# Fitting a helical minibinder to the strands of an acyl dehydratase

A protein surface made of strands and an adjoining loop poses a mixed chemical problem. On this acyl dehydratase from a Rhodospirillaceae bacterium, greasy side chains lie among hydroxyls, charges and backbone groups. A binder has to cover the nonpolar parts while compensating any polar group it takes away from water.

The target sequence: MRYFEDIQIGDEQSFGKYSITEEEIIDFGKKFDPQPFHTDKEKAKTSAIGTLIASGWHTCAIFMRLFVDEYLDGGNGMPSPGVDNISWLKPVKPGDTLSVRVTVSSIRRSKSKPNRGIIKNFCEVINQNHETVLTMYTNGFVPVKNPVNITK

The starting minibinder, 74 residues long: SELERKLERAAVKALRVAEILERLHGRPLTEEEAEEVVESAMRGQGVSEEDIERFVAEGLAYLRSQGLEIVPDN

Here is the predicted structure of the unmutated complex.
């Protein structure tokens, strides 16, 4: 278990390997983002994009899978306060292999809960060519090991 | 003194981390962000919370002295 006291801004971790298939791109698109260039290989050829690509939301789901599997410490039952500044920087295509890099960009104590640290991570999804395809900031909680009542 | 050595090591790390974050964010850090970097670096060196509060402003001044652009929070 990582505690607030063990985490420094700038800490970096890289992890994960997810190979995305054409079939799953189409299945996700049909269910959640049924634009032609996510669902139909032939229609994608005549679109402005010119080829079948994964929904940006699919890339977010892959990120979350890898994040849960490799970064989050078994879940603490507390809901995340959300994510910020999602940017889809490059298309994700059938056969791409995706990994994640996480850099701690903020770590502070909760003003209202002295045993709780608040962490913000700059997160990058990176393809097999070492190109960043997605960035976002995730927000989460970590326990404080030696809580001191900080009145602010 | 031991505190001075801790503060010196924290300052060097804070500058490196601030430069990394500036690159990742694609913009200069705000004062609040830079202060958090300095505080985190001090904490990583075992500096007490009381001393962190005392010396964060000096840490911020050090970052500026090294050429780091730091912008207002608003």
């Amino acid at each position: 278990m990582r505690y607030f006291e063990d985490i420094q801004i700038g800490d970096e971790q890289s992890f994960g390997k997810y190979s995305i298939t054409e079939e799953e791109i189409i299945d996700f698109g049909k269910k959640f983002d049924p634009q032609p260039f996510h669902t139909d290989k032939e229609k994608a050829k005549t679109s402005a994009i010119g080829t079948l690509i994964a929904s940006g939301w699919h890339t977010c789901a892959i990120f979350m899978r890898l994040f849960v599997d490799e970064y989050l410490d078994g879940g603490n039952g507390m809901p995340s306060p959300g994510v910020d500044n999602i940017s889809w920087l490059k298309p994700v295509k059938p056969g791409d292999t995706l990994s994640v890099r996480v850099t701690v960009s903020s770590i502070r104590r909760s003003k209202s809960k002295p045993n709780r640290g608040i962490i913000k991570n700059f997160c990058e999804v990176i393809n097999q060519n070492h190109e960043t395809v997605l960035t976002m900031y995730t927000n989460g909680f970590v326990p404080v090991k030696n809580p001191v009542n900080i009145t602010k | 003194s031991e505190l001075e050595r801790k503060l010196e090591r924290a300052a060097v790390k804070a500058l490196r981390v601030a430069e990394i974050l500036e690159r990742l964010h694609g913009r200069p850090l705000t004062e609040e962000e830079a202060e958090e970097v300095v505080e985190s670096a001090m904490r990583g060196q075992g500096v007490s919370e009381e001393d962190i509060e005392r010396f964060v402003a000096e840490g911020l001044a050090y970052l500026r002295s090294q050429g780091l652009e730091i912008v207002p929070d608003n």

The binder meets the site with its first two helices. Each mutant is made from the running best, initially this starting design, and compared with it. All structures and outcomes here come from a predictive model, so real binding may differ.

## E36F and R43L

With E36F and R43L together in helix 2, predicted binding is much weaker. E36 originally hydrogen bonds to target S106, and R43 rests against target F4. The mutant has no reliable pose. Phenylalanine cannot supply that hydrogen bond, but either replacement could be responsible.

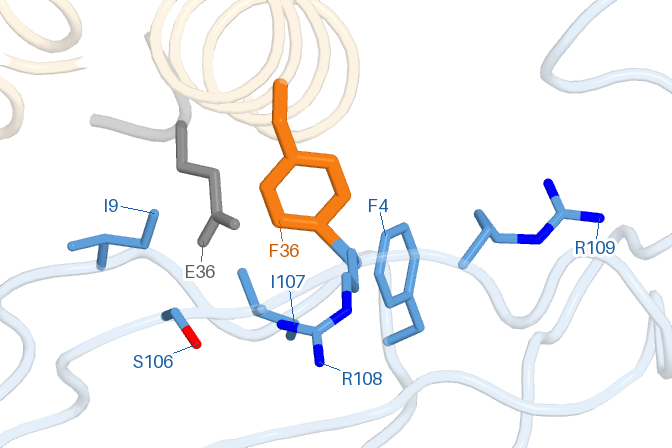
E36F near target S106, I107 and R108, with the old side chain gray, the new one orange and target residues blue. Dashes in these pictures mark polar contacts in a single prediction; the description keeps to bonds found in a majority of the models.

## E69V

The loop replacement E69V is predicted to be deleterious. E69 has no stable contact with the target, yet the valine mutant cannot be placed with confidence. The contacts do not explain this.

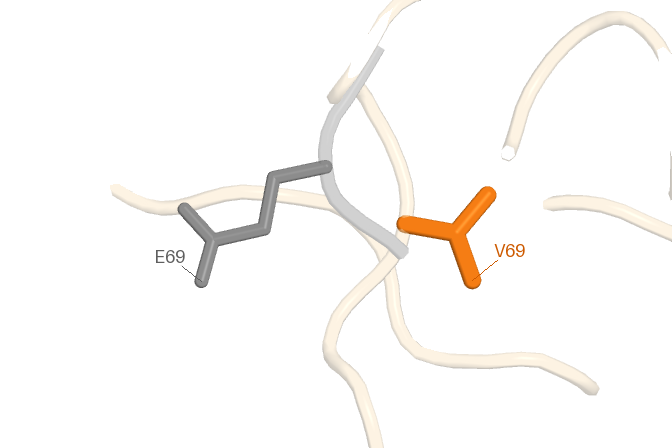
E69V overlaid on the earlier pose, with no target residue close enough to draw.

## L21A and L24F

Pairing L21A with L24F in helix 1 sharply decreases predicted affinity. In the running best, L21 lies against target S105, and L24 against target T103 and F122. No dependable pose remains. Shrinking one side chain while enlarging the other may spoil the fit, though their effects cannot be separated.

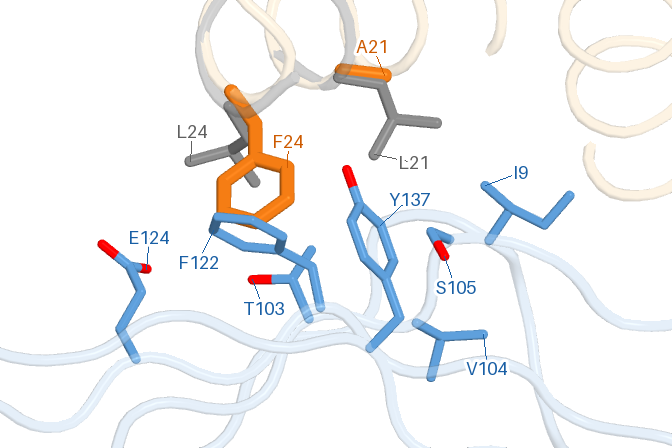
L21A and L24F on the earlier pose, near target T103, S105 and F122.

## R43N

On its own, R43N is predicted to be highly damaging. Arginine reaches from helix 2 to target F4, whereas asparagine leaves the binder's placement uncertain. The shorter side chain probably cannot span the distance to that ring.

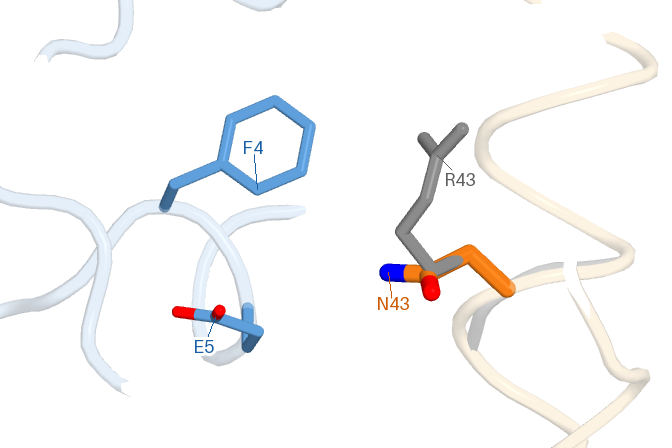
R43N on the earlier pose, beside target F4 and E5.

## K13H and S40K

The mutant carrying K13H and S40K underperforms badly in silico. K13 in helix 1 hydrogen bonds to target Q8, while S40 in helix 2 nestles against target I9 and bonds to its backbone. With both replaced, no convincing complex emerges. Lysine may crowd the serine's space, but K13H could also contribute.

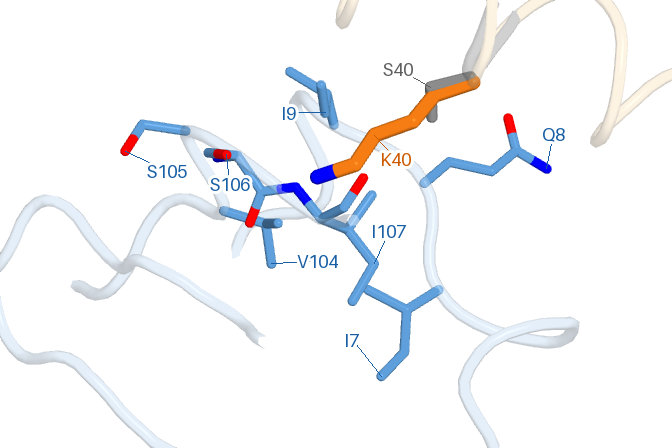
S40K on the earlier pose, near target I7, Q8 and I9.

## I20K

With I20K in helix 1, predicted binding is much stronger. The isoleucine makes no lasting target contact, but lysine forms a salt bridge with target E12 and a hydrogen bond to the backbone of target G10. Its long, positively tipped side chain appears well suited to reaching both partners. This mutant becomes the running best.

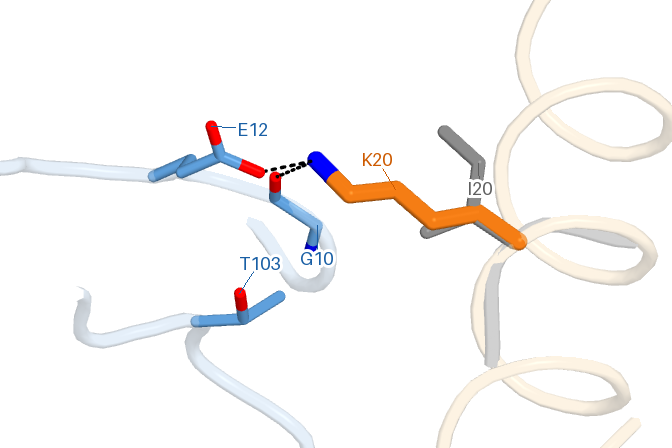
I20K with target G10, E12 and T103.

## K13G

K13G causes a large drop in predicted affinity. Glycine removes the side chain that bonds to target Q8, and the pose becomes unreliable. It also tends to destabilize helices, so the cost may come from loosening helix 1 as much as from the missing bond.

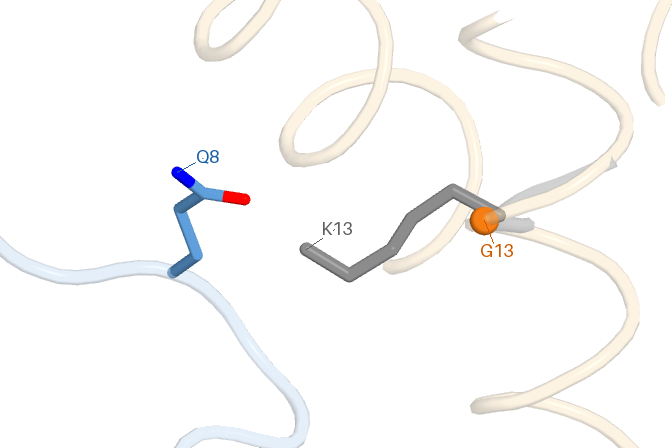
K13G on the earlier pose, beside target Q8.

## L24E and E53K

Together, L24E and E53K are predicted to be strongly deleterious. L24 covers target T103 and F122, while E53 in helix 3 has no regular partner on the target. The mutant finds no clear docking position. A charge on that largely nonpolar patch is a plausible cause, although E53K is not excluded.

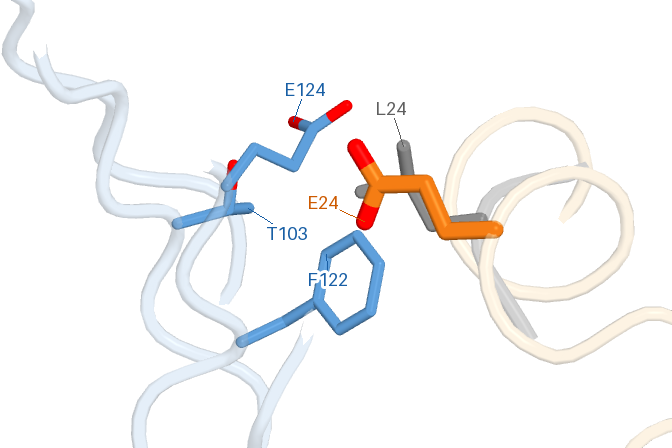
L24E with target T103, F122 and E124.

## L24Y and E53D

Combining L24Y with E53D makes predicted binding far weaker. Leucine's fit against target T103 and F122 gives way to an uncertain pose. Since E53D preserves the charge, suspicion falls on the bulkier tyrosine, but the pair cannot establish that.

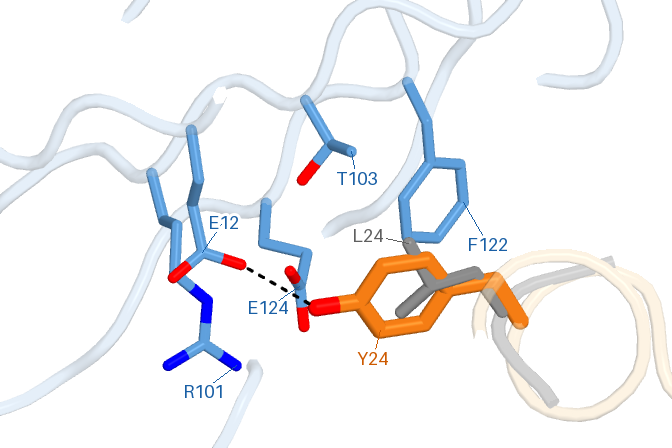
L24Y with target E12, T103 and F122.

## H25K and E32K

With H25K and E32K, predicted affinity decreases. In helix 1, H25 both packs against and hydrogen bonds to target Y137; K25 bonds to target S105 and Y137 but lacks the packing. In helix 2, E32K removes a salt bridge to target R108.

E36 also loses its bridge to target R108, and V17 and L21 lose contact with target G10 and S105, respectively. The added hydrogen bond apparently cannot offset these losses.

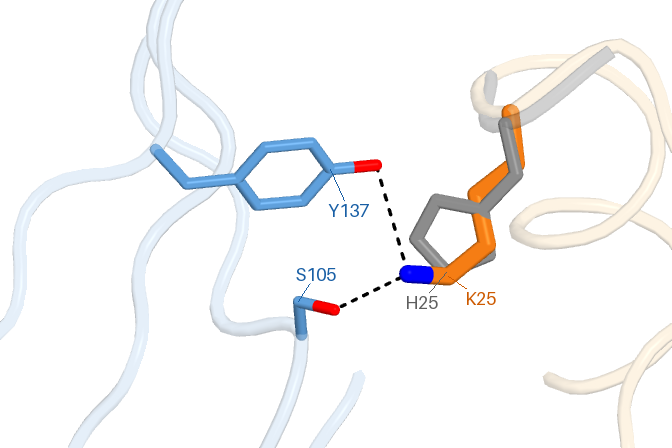
H25K with target S105 and Y137.

## A41L and F55H

The mutant with A41L and F55H outperforms the running best in silico and takes its place. Unlike alanine, L41 in helix 2 grazes target Q8 and I9, while position 55 in helix 3 has no steady contact before or after.

V37 now packs against target I9. Meanwhile, K13 and K20 lose their hydrogen bonds to target Q8 and G10, respectively, and E32 loses its bridge to target R108. Better packing around the target loop may outweigh this, but neither replacement can take sole credit.

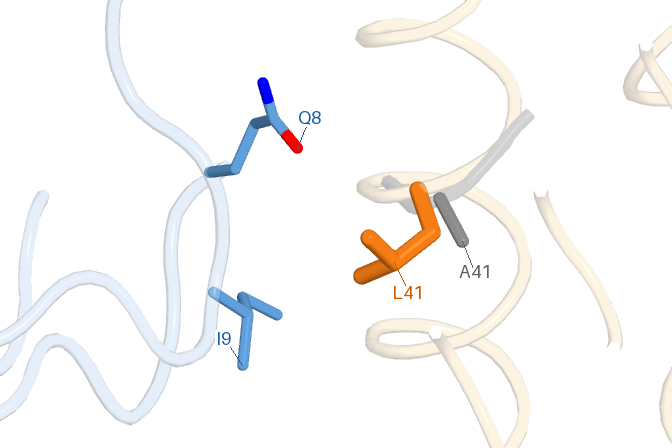
A41L with target Q8 and I9.

## E19R and E31R

E19R in helix 1 and E31R in helix 2 are jointly predicted to be beneficial, and both are carried forward. Neither position consistently touches the target as glutamate or arginine, so contacts offer no explanation. The shift toward positive charge might matter at longer range.

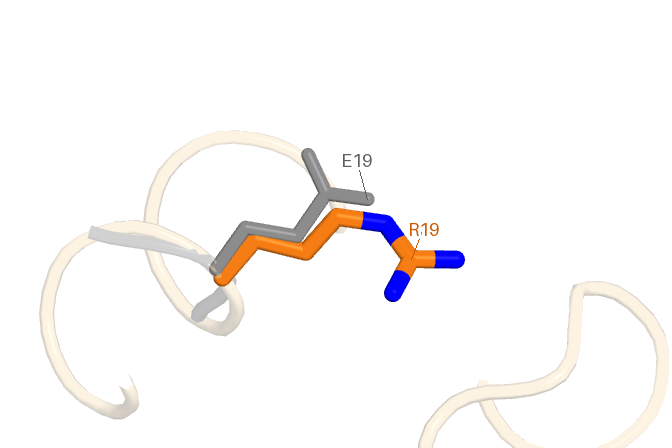
E19R, with no target residue near enough to show.

## L21F

With L21F, predicted binding is much weaker. Leucine sits against target S105, and phenylalanine extends that contact to target I9 and T103. E36 also gains packing against target I9 and S106 and a bond to the backbone of target I107. More contact need not mean a better fit: the ring may force an awkward adjustment of the helices.

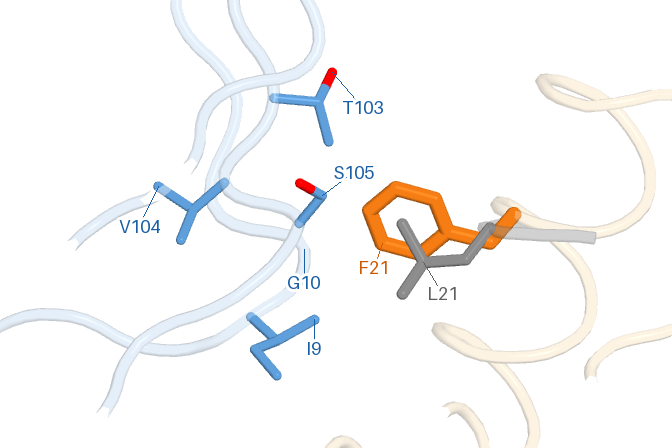
L21F with target I9, T103 and S105.

## H25A and E36F

The combination of H25A and E36F is predicted to be severely damaging. It removes the histidine ring that meets target Y137 and the carboxylate that bonds to target S106, leaving no trustworthy pose. Both mutants containing E36F fare poorly, but neither isolates it.

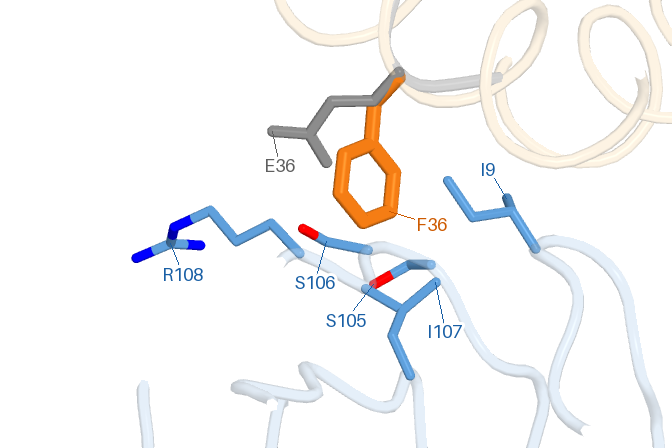
E36F on the earlier pose, near target S106, I107 and R108.

## L21K

L21K steeply decreases predicted affinity. Leucine packs against target S105, whereas the lysine mutant has no well-defined placement. Partly burying a charge without a compensating partner is a likely penalty.

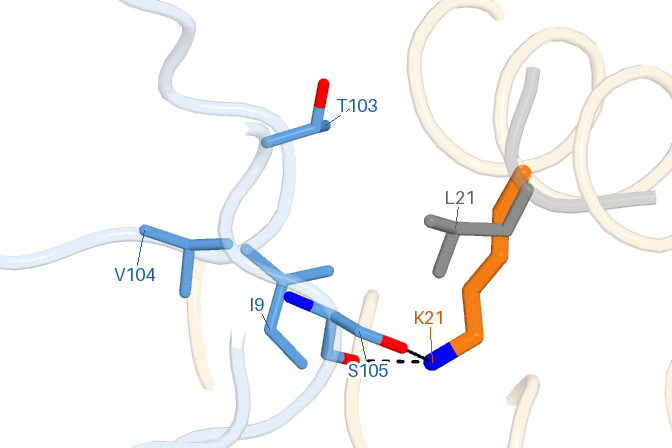
L21K with target I9, V104 and S105.

## S40Y

S40Y underperforms by a wide margin in silico. Serine sits close enough to target I9 to bond to its backbone, but with tyrosine the model cannot settle on a complex. The large ring probably prevents that close approach.

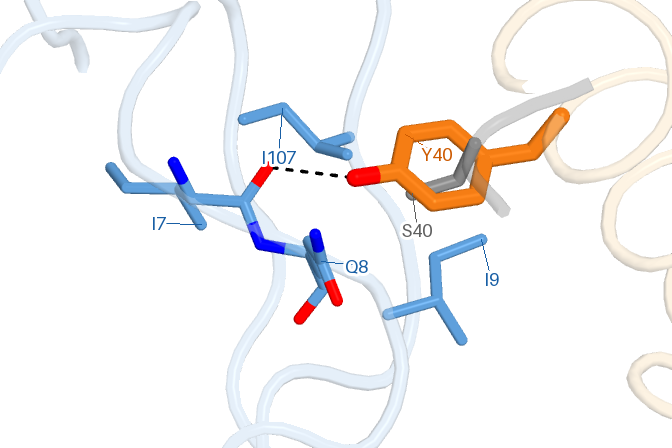
S40Y with target I7, Q8, I9 and I107.

## S40H

For S40H, predicted binding is far weaker. Histidine keeps serine's contacts with target I9, adds a bond to the backbone of target I7 and touches target Q8 and I107. E36 gains contacts with target I9, S106 and I107 too.

However, V17 loses target G10 and R43 loses target F4. Making room for a larger residue seems to disturb packing elsewhere.

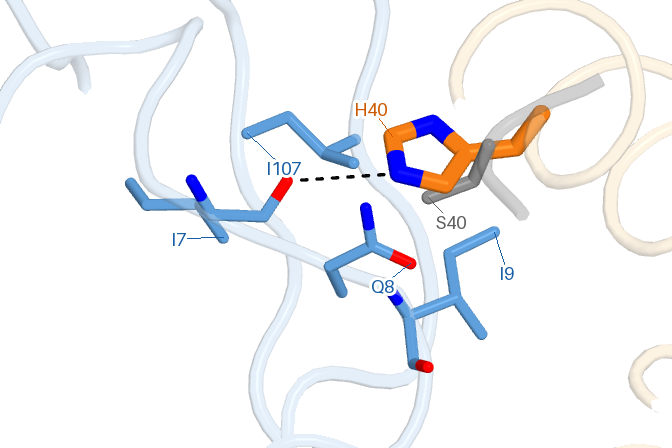
S40H among target I7, Q8, I9 and I107.

## L21Q

L21Q is predicted to be strongly deleterious. Glutamine trades leucine's packing on target S105 for contact with target I9 and hydrogen bonds to the backbone of target V104 and S105, while V17 loses target G10. Those bonds may not repay the cost of taking an amide out of water.

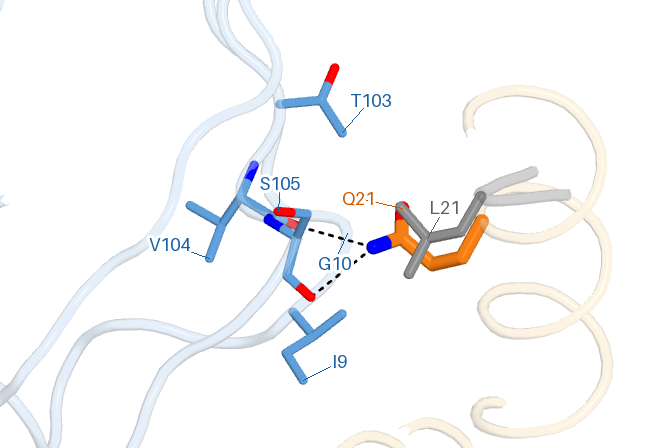
L21Q with target I9, G10, V104 and S105.

## L24W and V37Y

When L24W accompanies V37Y, predicted affinity decreases sharply. In the running best, L24 in helix 1 covers target T103 and F122, and V37 in helix 2 leans on target I9. With both enlarged to aromatic residues, the binder has no reliable placement. The rings may be too bulky for these spots, though the loss cannot be assigned to either alone.

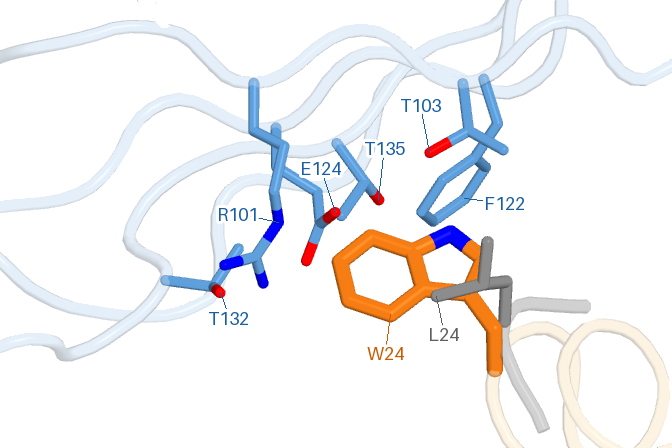
L24W on the earlier pose, near target T103, F122 and E124.

## The design with E19R, I20K, E31R, A41L and F55H

The overall best carries these five replacements, and its predicted binding is much stronger than that of the starting design.

Its sequence: SELERKLERAAVKALRVARKLERLHGRPLTREEAEEVVESLMRGQGVSEEDIERHVAEGLAYLRSQGLEIVPDN

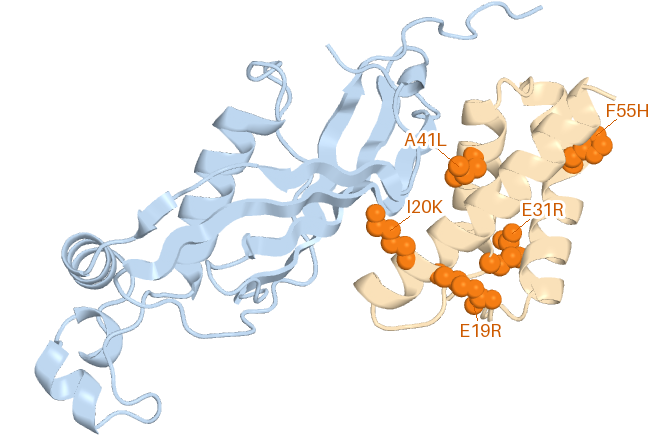
The final complex, with the target pale blue, the binder pale orange and the changed side chains as orange spheres.

## What this target wants from a binder

Along helix 1, the predictions favor moderately sized aliphatic side chains: V17 against target I9 and G10, L21 against target S105, and L24 against target T103 and F122. Beside them, positively charged K20 pairs with target E12, the clearest gain from a single replacement, and the H25 ring offers target Y137 both packing and a hydrogen bond.

Along helix 2, they favor a small hydrogen-bonding residue, S40, at the backbone of target I9, with nonpolar V37 packing on the same residue. E36 supplies a polar partner for target S106, and the long R43 reaches target F4. Preferences at binder positions 24, 25, 36 and 37 are less certain, because these change only alongside other replacements.

The predictions argue against aromatic or polar side chains at binder position 21, bulk at 40, asparagine at 43 and glycine at 13. They favor preserving the close fit of the existing interface while reaching for an available charged partner beside it.